An antibody Fv against an archaeal ArsR family regulator

The binder covered a mostly helical surface of an ArsR family transcriptional regulator from a Thermoproteota archaeon. The patch ran from a helix bearing tryptophan, serine and phenylalanine, through a short loop, into the next helix.

Target sequence: MEEDKEAAEVFQALASEVRIRIVKSLKEGPKTWSELMFSLKVNPKILDESLKKLIKAGVVVKEKNKYRLTDLGDYILQIITPIAELAITVINSFLYGLTSTKKKEQSK

Starting Fv: VH: DVQLQQSGAELVRPGASVKLSCKASGYTSTNYLIHWVKQTPVHGLEWIGAIDIEDGATAYSQKFKGKATKTADKSSSTAYMELRSLTSEDSAVYYCTIQDKRETYFEYWGQGTLVTVSS VL: DIVMTQSPKSMSMSVGERVTLSCKASENINNYLSWYQQKPEQSPKLLIYGASTRHTGVPDRFTGSGSATDFTLTLSSVQAEDLADYYCGQDLQGPYTFGAGTKLELK

Computed backbone of the complex, before any changes:
Amino acid sequence: MEEDKEAAEVFQALASEVRIRIVKSLKEGPKTWSELMFSLKVNPKILDESLKKLIKAGVVVKEKNKYRLTDLGDYILQIITPIAELAITVINSFLYGLTSTKKKEQSK
Amino acid sequence: DVQLQQSGAELVRPGASVKLSCKASGYTSTNYLIHWVKQTPVHGLEWIGAIDIEDGATAYSQKFKGKATKTADKSSSTAYMELRSLTSEDSAVYYCTIQDKRETYFEYWGQGTLVTVSS
Amino acid sequence: DIVMTQSPKSMSMSVGERVTLSCKASENINNYLSWYQQKPEQSPKLLIYGASTRHTGVPDRFTGSGSATDFTLTLSSVQAEDLADYYCGQDLQGPYTFGAGTKLELK
Repeated sequence: MEEDKEAAEVFQALASEVRIRIVKSLKEGPKTWSELMFSLKVNPKILDESLKKLIKAGVVVKEKNKYRLTDLGDYILQIITPIAELAITVINSFLYGLTSTKKKEQSK
Repeated sequence: DVQLQQSGAELVRPGASVKLSCKASGYTSTNYLIHWVKQTPVHGLEWIGAIDIEDGATAYSQKFKGKATKTADKSSSTAYMELRSLTSEDSAVYYCTIQDKRETYFEYWGQGTLVTVSS
Repeated sequence: DIVMTQSPKSMSMSVGERVTLSCKASENINNYLSWYQQKPEQSPKLLIYGASTRHTGVPDRFTGSGSATDFTLTLSSVQAEDLADYYCGQDLQGPYTFGAGTKLELK
């Protein structure tokens, strides 16, 4: 389905711990390349590659010497954070049950 | 064609401050970060921190927070590092070095500045 | 902080011998490792980056290898001008950290 493809492309843009950390950092406001590099403690090559992917996906935009979240980037971050927290809670509760019964893995 | 020229040796007393300089030349753009590295016989090479001359952004190793302050003069392509409240533990050779923003390694190093703290 | 451990601390060699220096990281740094040479009273000079790529002008007798946590620098035939301290440094992430160095001396 077309909706499933669009969703997959959005999640693929954020399928990296480093890229999620960049987006979270930019929630605080626009930042320069060096402010991101120093605050995230990533090396230049990793940061450069990550920013390119986020820009290509329309999650981040570069304006002059600063990077900021697009409306899409801000919206995605507001949605994924509580979903990730809920999923972790559910998974942990389910795994406690499974470790007691030795059933086949059915967690997600 | 890339050169880092550091300020001259310093002999200072305990409790004083010193300001070291590192002037970069031979660059065609501001795509570099200036890093500072301390060297002693006992501890070898220790990363102090970095500065981007273009926007003034800085990073410090936790060990050197409160000891070192980095500033820069964009127009002269010069980075500065002030060391305060000097003790004999601060006696060392201090290097500046360049990291290209597209790379990971420290490509060019200054000649080093010897700081000697003695009473 | 990522701890870099070098061995041996020093070694004495004859000209023409093969030398292997070890550098170990406390956690996986992929190939983000550099080797630096420092001759007496000189600043460090980049030899190898990306674990195995020689910097411009470095003789091909210098070979870097390894990945993840275990790295080596090999000199296939030591020359007199190779007397120096050799440092490894990780450049995966800040704070950037270096090994304590290996001193290479001639017998």

All structures and outcomes described here were computed, and remain plausible predictions unverified by measurement. Binder residues are marked heavy or light, and all others belong to the target. Numbering runs sequentially along each chain.

Variant 1. Arginine was put in place of heavy Lys101, which lay against the target's Trp33. If this substitution were made, binding would probably be about the same. Arginine also rested on Trp33, suggesting that either long, positive side chain suited the indole ring. The starting design remained the baseline.

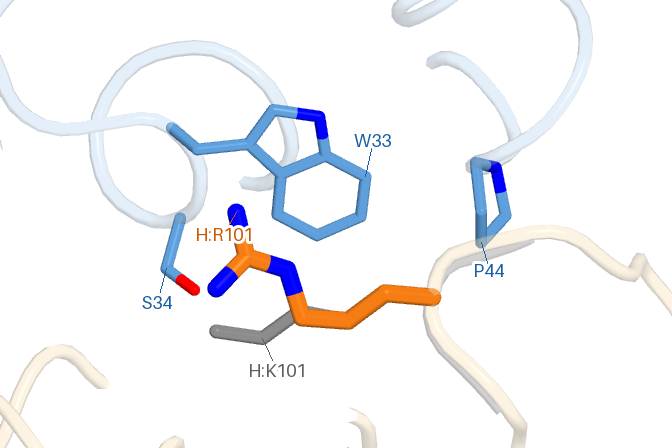
Arginine in place of heavy Lys101 near Trp33, Ser34 and Pro44, with the old side chain gray, the new one orange and target residues blue. Each close-up shows one of several predicted models, with close polar atoms joined by dashes; the text counts only contacts that most of the models share.

Variant 2. Valine stood in place of heavy Ala57, phenylalanine in place of heavy Glu103, and tyrosine in place of light Leu92. The alanine had touched Ser34, Glu35 and Phe38, the glutamate had grazed Pro44 and Lys45, and the leucine backbone had hydrogen-bonded to Asn43. As long as these substitutions were included, the binder was predicted to outbind the baseline, and all three were carried forward. Valine kept the same neighbors, and phenylalanine only brushed Pro44. Tyrosine reached Ile46 and still bonded to Asn43, though no longer backbone to backbone, while heavy Asp55 lost its packing against Thr32. Added nonpolar contact may explain the gain, but no substitution was isolated.

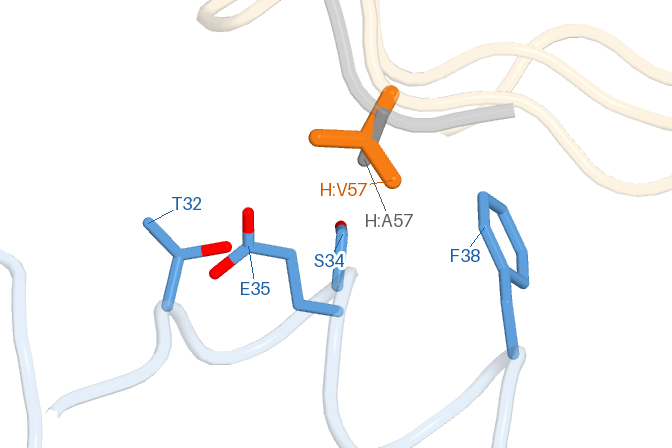
Valine in place of heavy Ala57, with Thr32, Ser34, Glu35 and Phe38.

Variant 3. Tyrosine went in place of heavy Ala50, which touched Phe38, and arginine in place of heavy Asp100, which skimmed Pro44. Asparagine replaced light Asp91, whose backbone bonded to Asn43. Once these were in the sequence, predicted affinity was far lower. No reliable binding arrangement emerged. Tyrosine may have crowded Phe38, although the loss of two negative charges could also have mattered.

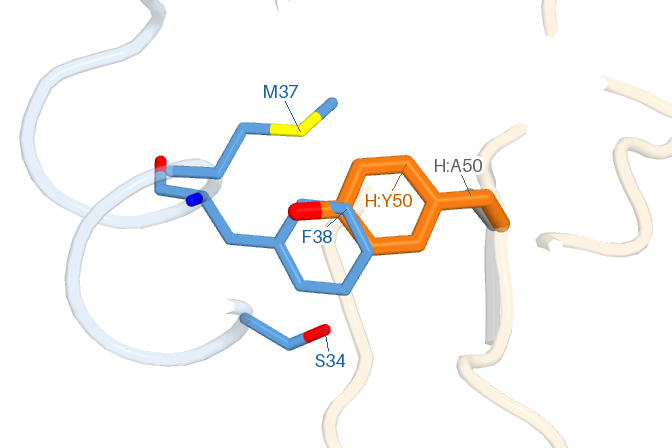
Tyrosine in place of heavy Ala50, overlaid on the baseline pose beside Ser34, Met37 and Phe38.

Variant 4. Phenylalanine was set in place of heavy Leu33, aspartate in place of light Gln93, and arginine in place of light Tyr96. The leucine had pressed against Met37 and Phe38, the glutamine had grazed Lys41, and the tyrosine had brushed Met37 and Val42 through Pro44. According to the prediction, this made the binder much worse at holding the target. The Fv sat differently, with phenylalanine on Lys41, aspartate in a salt bridge with Lys45, and arginine without a steady partner. The salt bridge apparently could not compensate for the original fit.

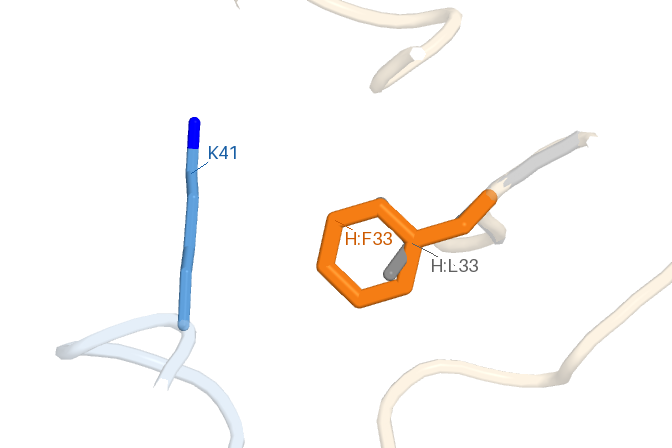
Phenylalanine in place of heavy Leu33 near Lys41, with the baseline binder laid onto the variant's pose.

Variant 5. Phenylalanine in place of heavy Leu33 was combined with leucine in place of both heavy Lys101 and light Tyr92. The old residues had met Met37 and Phe38, Trp33, and Asn43 and Ile46, respectively. Once these substitutions were made, the modelled interaction was severely undermined, and the Fv could not be placed with confidence. The phenylalanine shared with variant 4 was a suspect, perhaps too bulky beside Phe38, but was never tested alone.

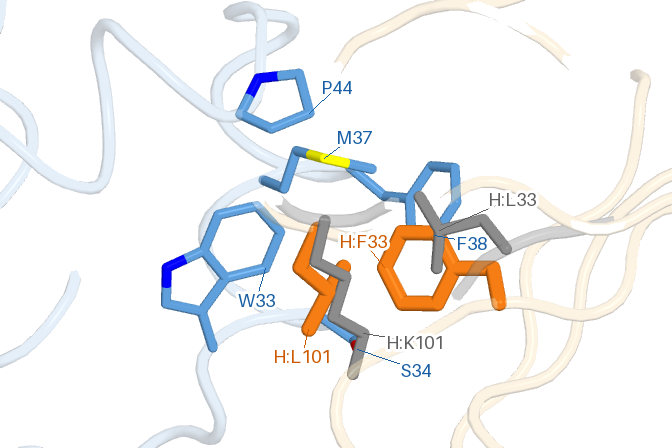
Phenylalanine in place of heavy Leu33 and leucine in place of heavy Lys101, with Trp33, Met37 and Phe38.

Variant 6. Lysine was put in place of heavy Asp52, which lay against Ser34 and hydrogen-bonded to it. If this substitution were made, binding would probably be badly compromised. The complex had no dependable geometry. A long, positive side chain presumably could not replace a compact acceptor for the serine hydroxyl.

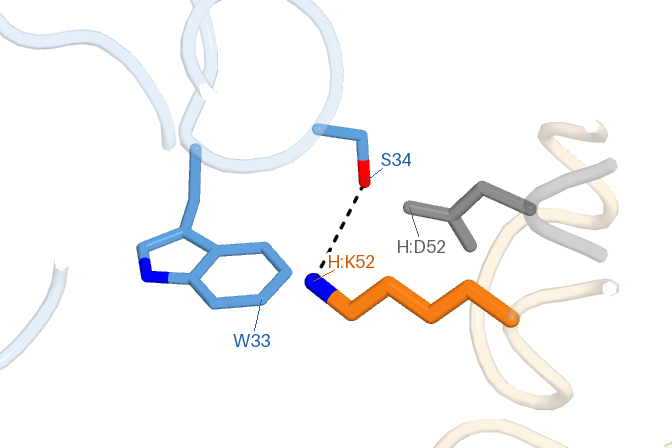
Lysine in place of heavy Asp52, with Trp33 and Ser34.

Variant 7. Threonine was tried in place of the same Ser34 partner, heavy Asp52. As long as it was included, the binder was expected to fall far short of the baseline. Yet threonine kept both the packing and the hydrogen bond, and heavy Asp55 gained a bond to Ser34, so the contacts did not explain the loss. Together, variants 6 and 7 suggested a need for the carboxylate's charge or geometry.

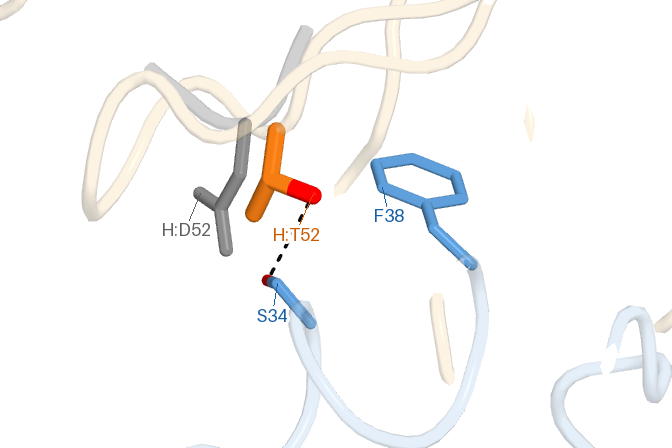
Threonine in place of heavy Asp52, with Ser34 and Phe38.

Variant 8. Alanine stood in place of heavy Thr58, arginine in place of light Tyr32, and aspartate in place of light Gly94. The threonine had skimmed Phe38, the tyrosine had covered Asn43, Lys45 and Ile46, and the glycine had bonded backbone to backbone with Lys41. Once all three were in the sequence, computed affinity was much lower, with no trustworthy placement of the Fv. Trading an aromatic ring for positive charge beside Lys45 was one possible cause.

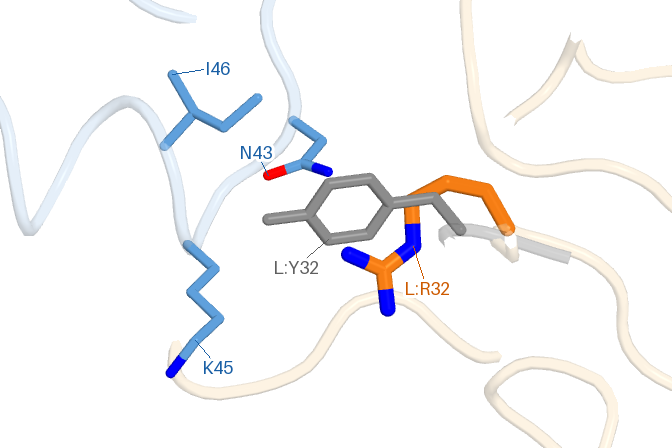
Arginine in place of light Tyr32, with Asn43, Lys45 and Ile46.

Variant 9. Methionine went in place of light Gly94, which held Lys41 through its backbone alone. According to the prediction, this made the binder better at holding the target, and it joined the baseline. Methionine preserved the hydrogen bond and settled against Met37, Phe38 and Lys41. Its flexible, nonpolar chain probably filled space that glycine had left empty.

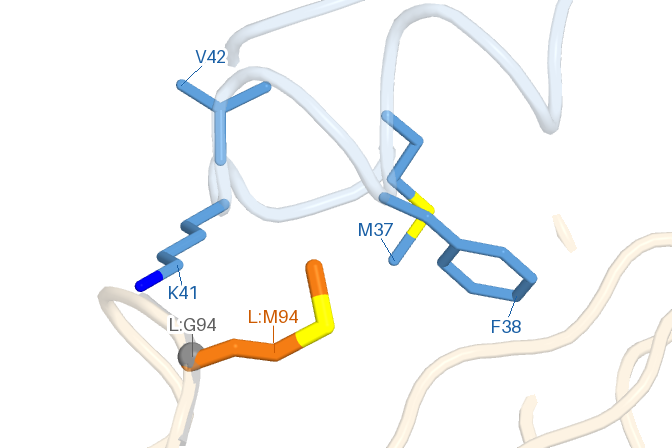
Methionine in place of light Gly94, with Met37, Phe38, Lys41 and Val42.

Variant 10. Asparagine was set in place of light Tyr92, arginine in place of light Gln93, and alanine in place of light Met94. This stretch had contacted Met37, Phe38, Lys41, Asn43 and Ile46. Once these substitutions were made, the predicted interaction was greatly weakened. Asparagine bonded to Asn43 but missed Ile46, arginine leaned on Lys41, and alanine kept only Phe38. Heavy Leu33, heavy Val57 and heavy Gln99 lost their packing against Met37, Phe38 and Pro44, respectively, suggesting that the loosening had spread across both chains.

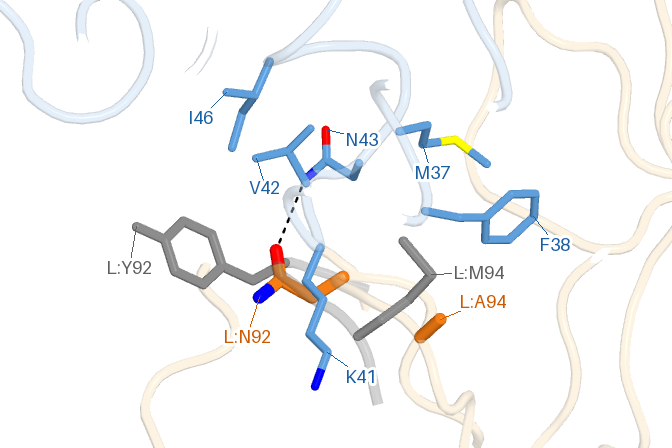
Alanine in place of light Met94 and asparagine in place of light Tyr92, with Met37, Phe38, Lys41, Asn43 and Ile46.

Variant 11. Threonine stood in place of heavy Asp55, valine in place of heavy Asp100, and leucine in place of heavy Lys101. The first had hydrogen-bonded to Thr32, the second had grazed Pro44, and the third had rested on Trp33. If these substitutions were made, binding would probably be severely compromised. Threonine lost the Thr32 bond and merely brushed Ser34, while valine found no lasting contact. Leucine still met Trp33, and heavy Arg102 reached Asp48. The missing bond or the removed charges could have been responsible.

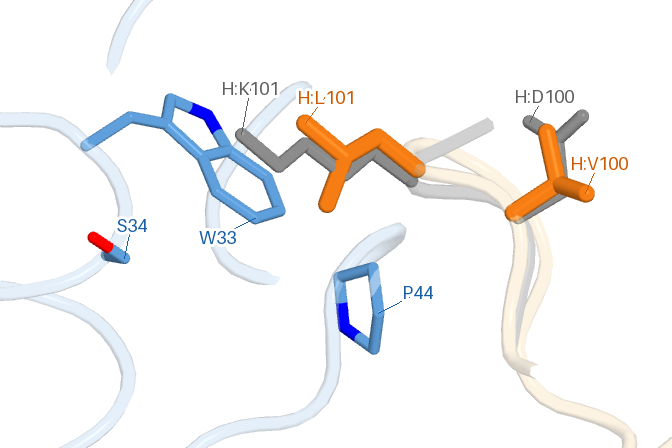
Leucine in place of heavy Lys101 and valine in place of heavy Asp100, with Trp33, Ser34 and Pro44.

Variant 12. Phenylalanine went in place of heavy Ile51, glutamine in place of heavy Val57, and isoleucine in place of light Met94. The first had skimmed Phe38, the second had touched Ser34, Glu35 and Phe38, and the third had covered Met37, Phe38 and Lys41. As long as these were included, the binder was expected to track the baseline closely, and they were not retained. Glutamine kept valine's partners, and isoleucine kept all but Met37. Light Tyr92 gained a bond to the Asn43 backbone, so small gains and losses may have cancelled.

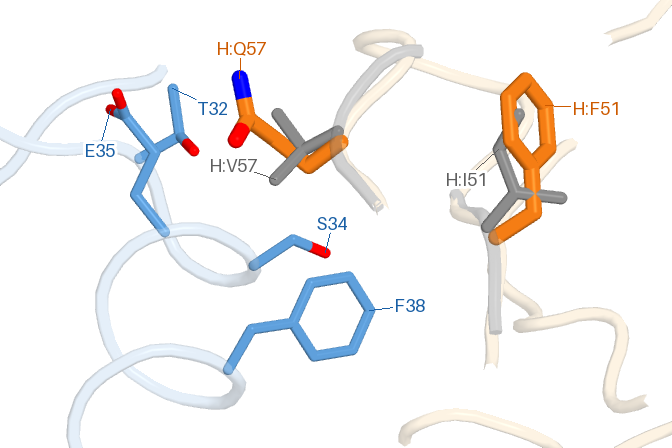
Glutamine in place of heavy Val57 and phenylalanine in place of heavy Ile51, with Ser34, Glu35 and Phe38.

Variant 13. Alanine alone was put in place of light Met94, the neighbor of Met37, Phe38 and Lys41. Once it was in the sequence, predicted affinity was lower. Alanine still touched and bonded to Lys41 but no longer reached Met37 or Phe38, supporting the inference that methionine contributed through nonpolar packing.

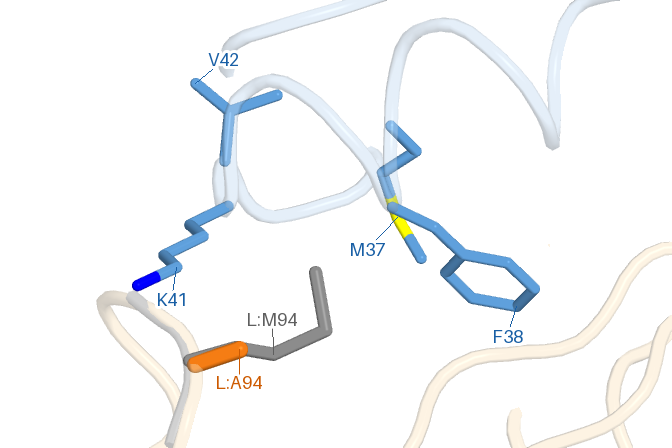
Alanine in place of light Met94, with Met37, Phe38, Lys41 and Val42.

Variant 14. Leucine was tried in place of heavy Ile51, which scarcely reached Phe38. According to the prediction, this left the binder no better or worse at holding the target, and the baseline stood. Leucine's contact was equally faint, which probably explained the tolerance here.

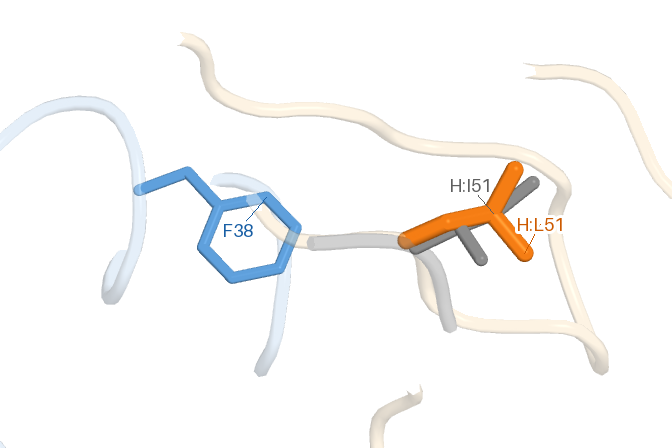
Leucine in place of heavy Ile51, with Phe38.

Variant 15. Isoleucine went in place of light Tyr32, which lay across Asn43, Lys45 and Ile46. Once this substitution was made, the modelled interaction was sharply undermined. Isoleucine only grazed Asn43. Heavy Gln99 lost its packing against Pro44, and the backbone bonds from light Asp91 to Asn43 and light Met94 to Lys41 disappeared. The broad ring seemed to have braced the surrounding interface.

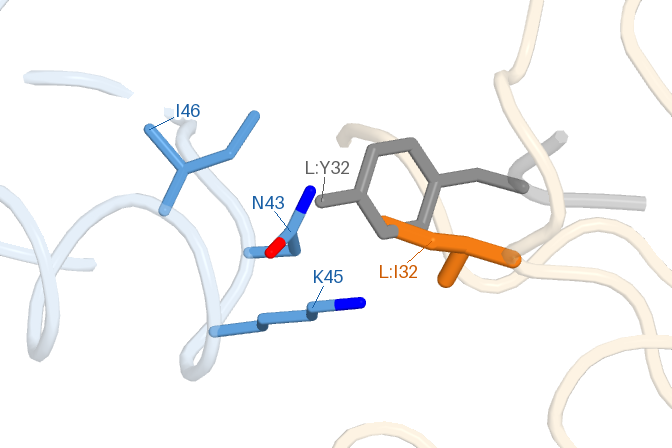
Isoleucine in place of light Tyr32, with Asn43, Lys45 and Ile46.

The best design was variant 9, which carried heavy Val57, heavy Phe103, light Tyr92 and light Met94. Its interface was confidently modelled, and it was predicted to bind far better than the starting Fv.

Final Fv: VH: DVQLQQSGAELVRPGASVKLSCKASGYTSTNYLIHWVKQTPVHGLEWIGAIDIEDGVTAYSQKFKGKATKTADKSSSTAYMELRSLTSEDSAVYYCTIQDKRFTYFEYWGQGTLVTVSS VL: DIVMTQSPKSMSMSVGERVTLSCKASENINNYLSWYQQKPEQSPKLLIYGASTRHTGVPDRFTGSGSATDFTLTLSSVQAEDLADYYCGQDYQMPYTFGAGTKLELK

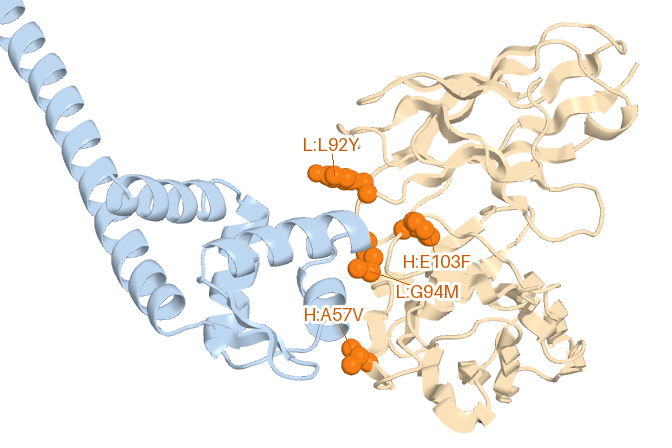
The final complex, with the target pale blue, the binder pale orange and side chains changed from the start as orange spheres.

The predictions favored a nonpolar enclosure for the target's Met37 and Phe38, built from heavy Leu33, small residues at heavy 50 and 59, and a sizeable hydrophobic side chain at light 94. They favored aspartate at heavy 52 facing Ser34 and, less certainly, at heavy 55 facing Thr32. Across the target's loop and the following helix, they favored tyrosine at light 32, together with light-chain backbone bonds to Lys41 and Asn43. Lysine and arginine served alike at heavy 101 beside Trp33, while heavy 51 and 57 appeared permissive. The clearest things to avoid were replacing heavy Asp52, removing the ring of light Tyr32 and trimming light Met94 to a small residue. Aromatic bulk at heavy 33 or 50 also looked unfavorable, though only on the evidence of combined substitutions.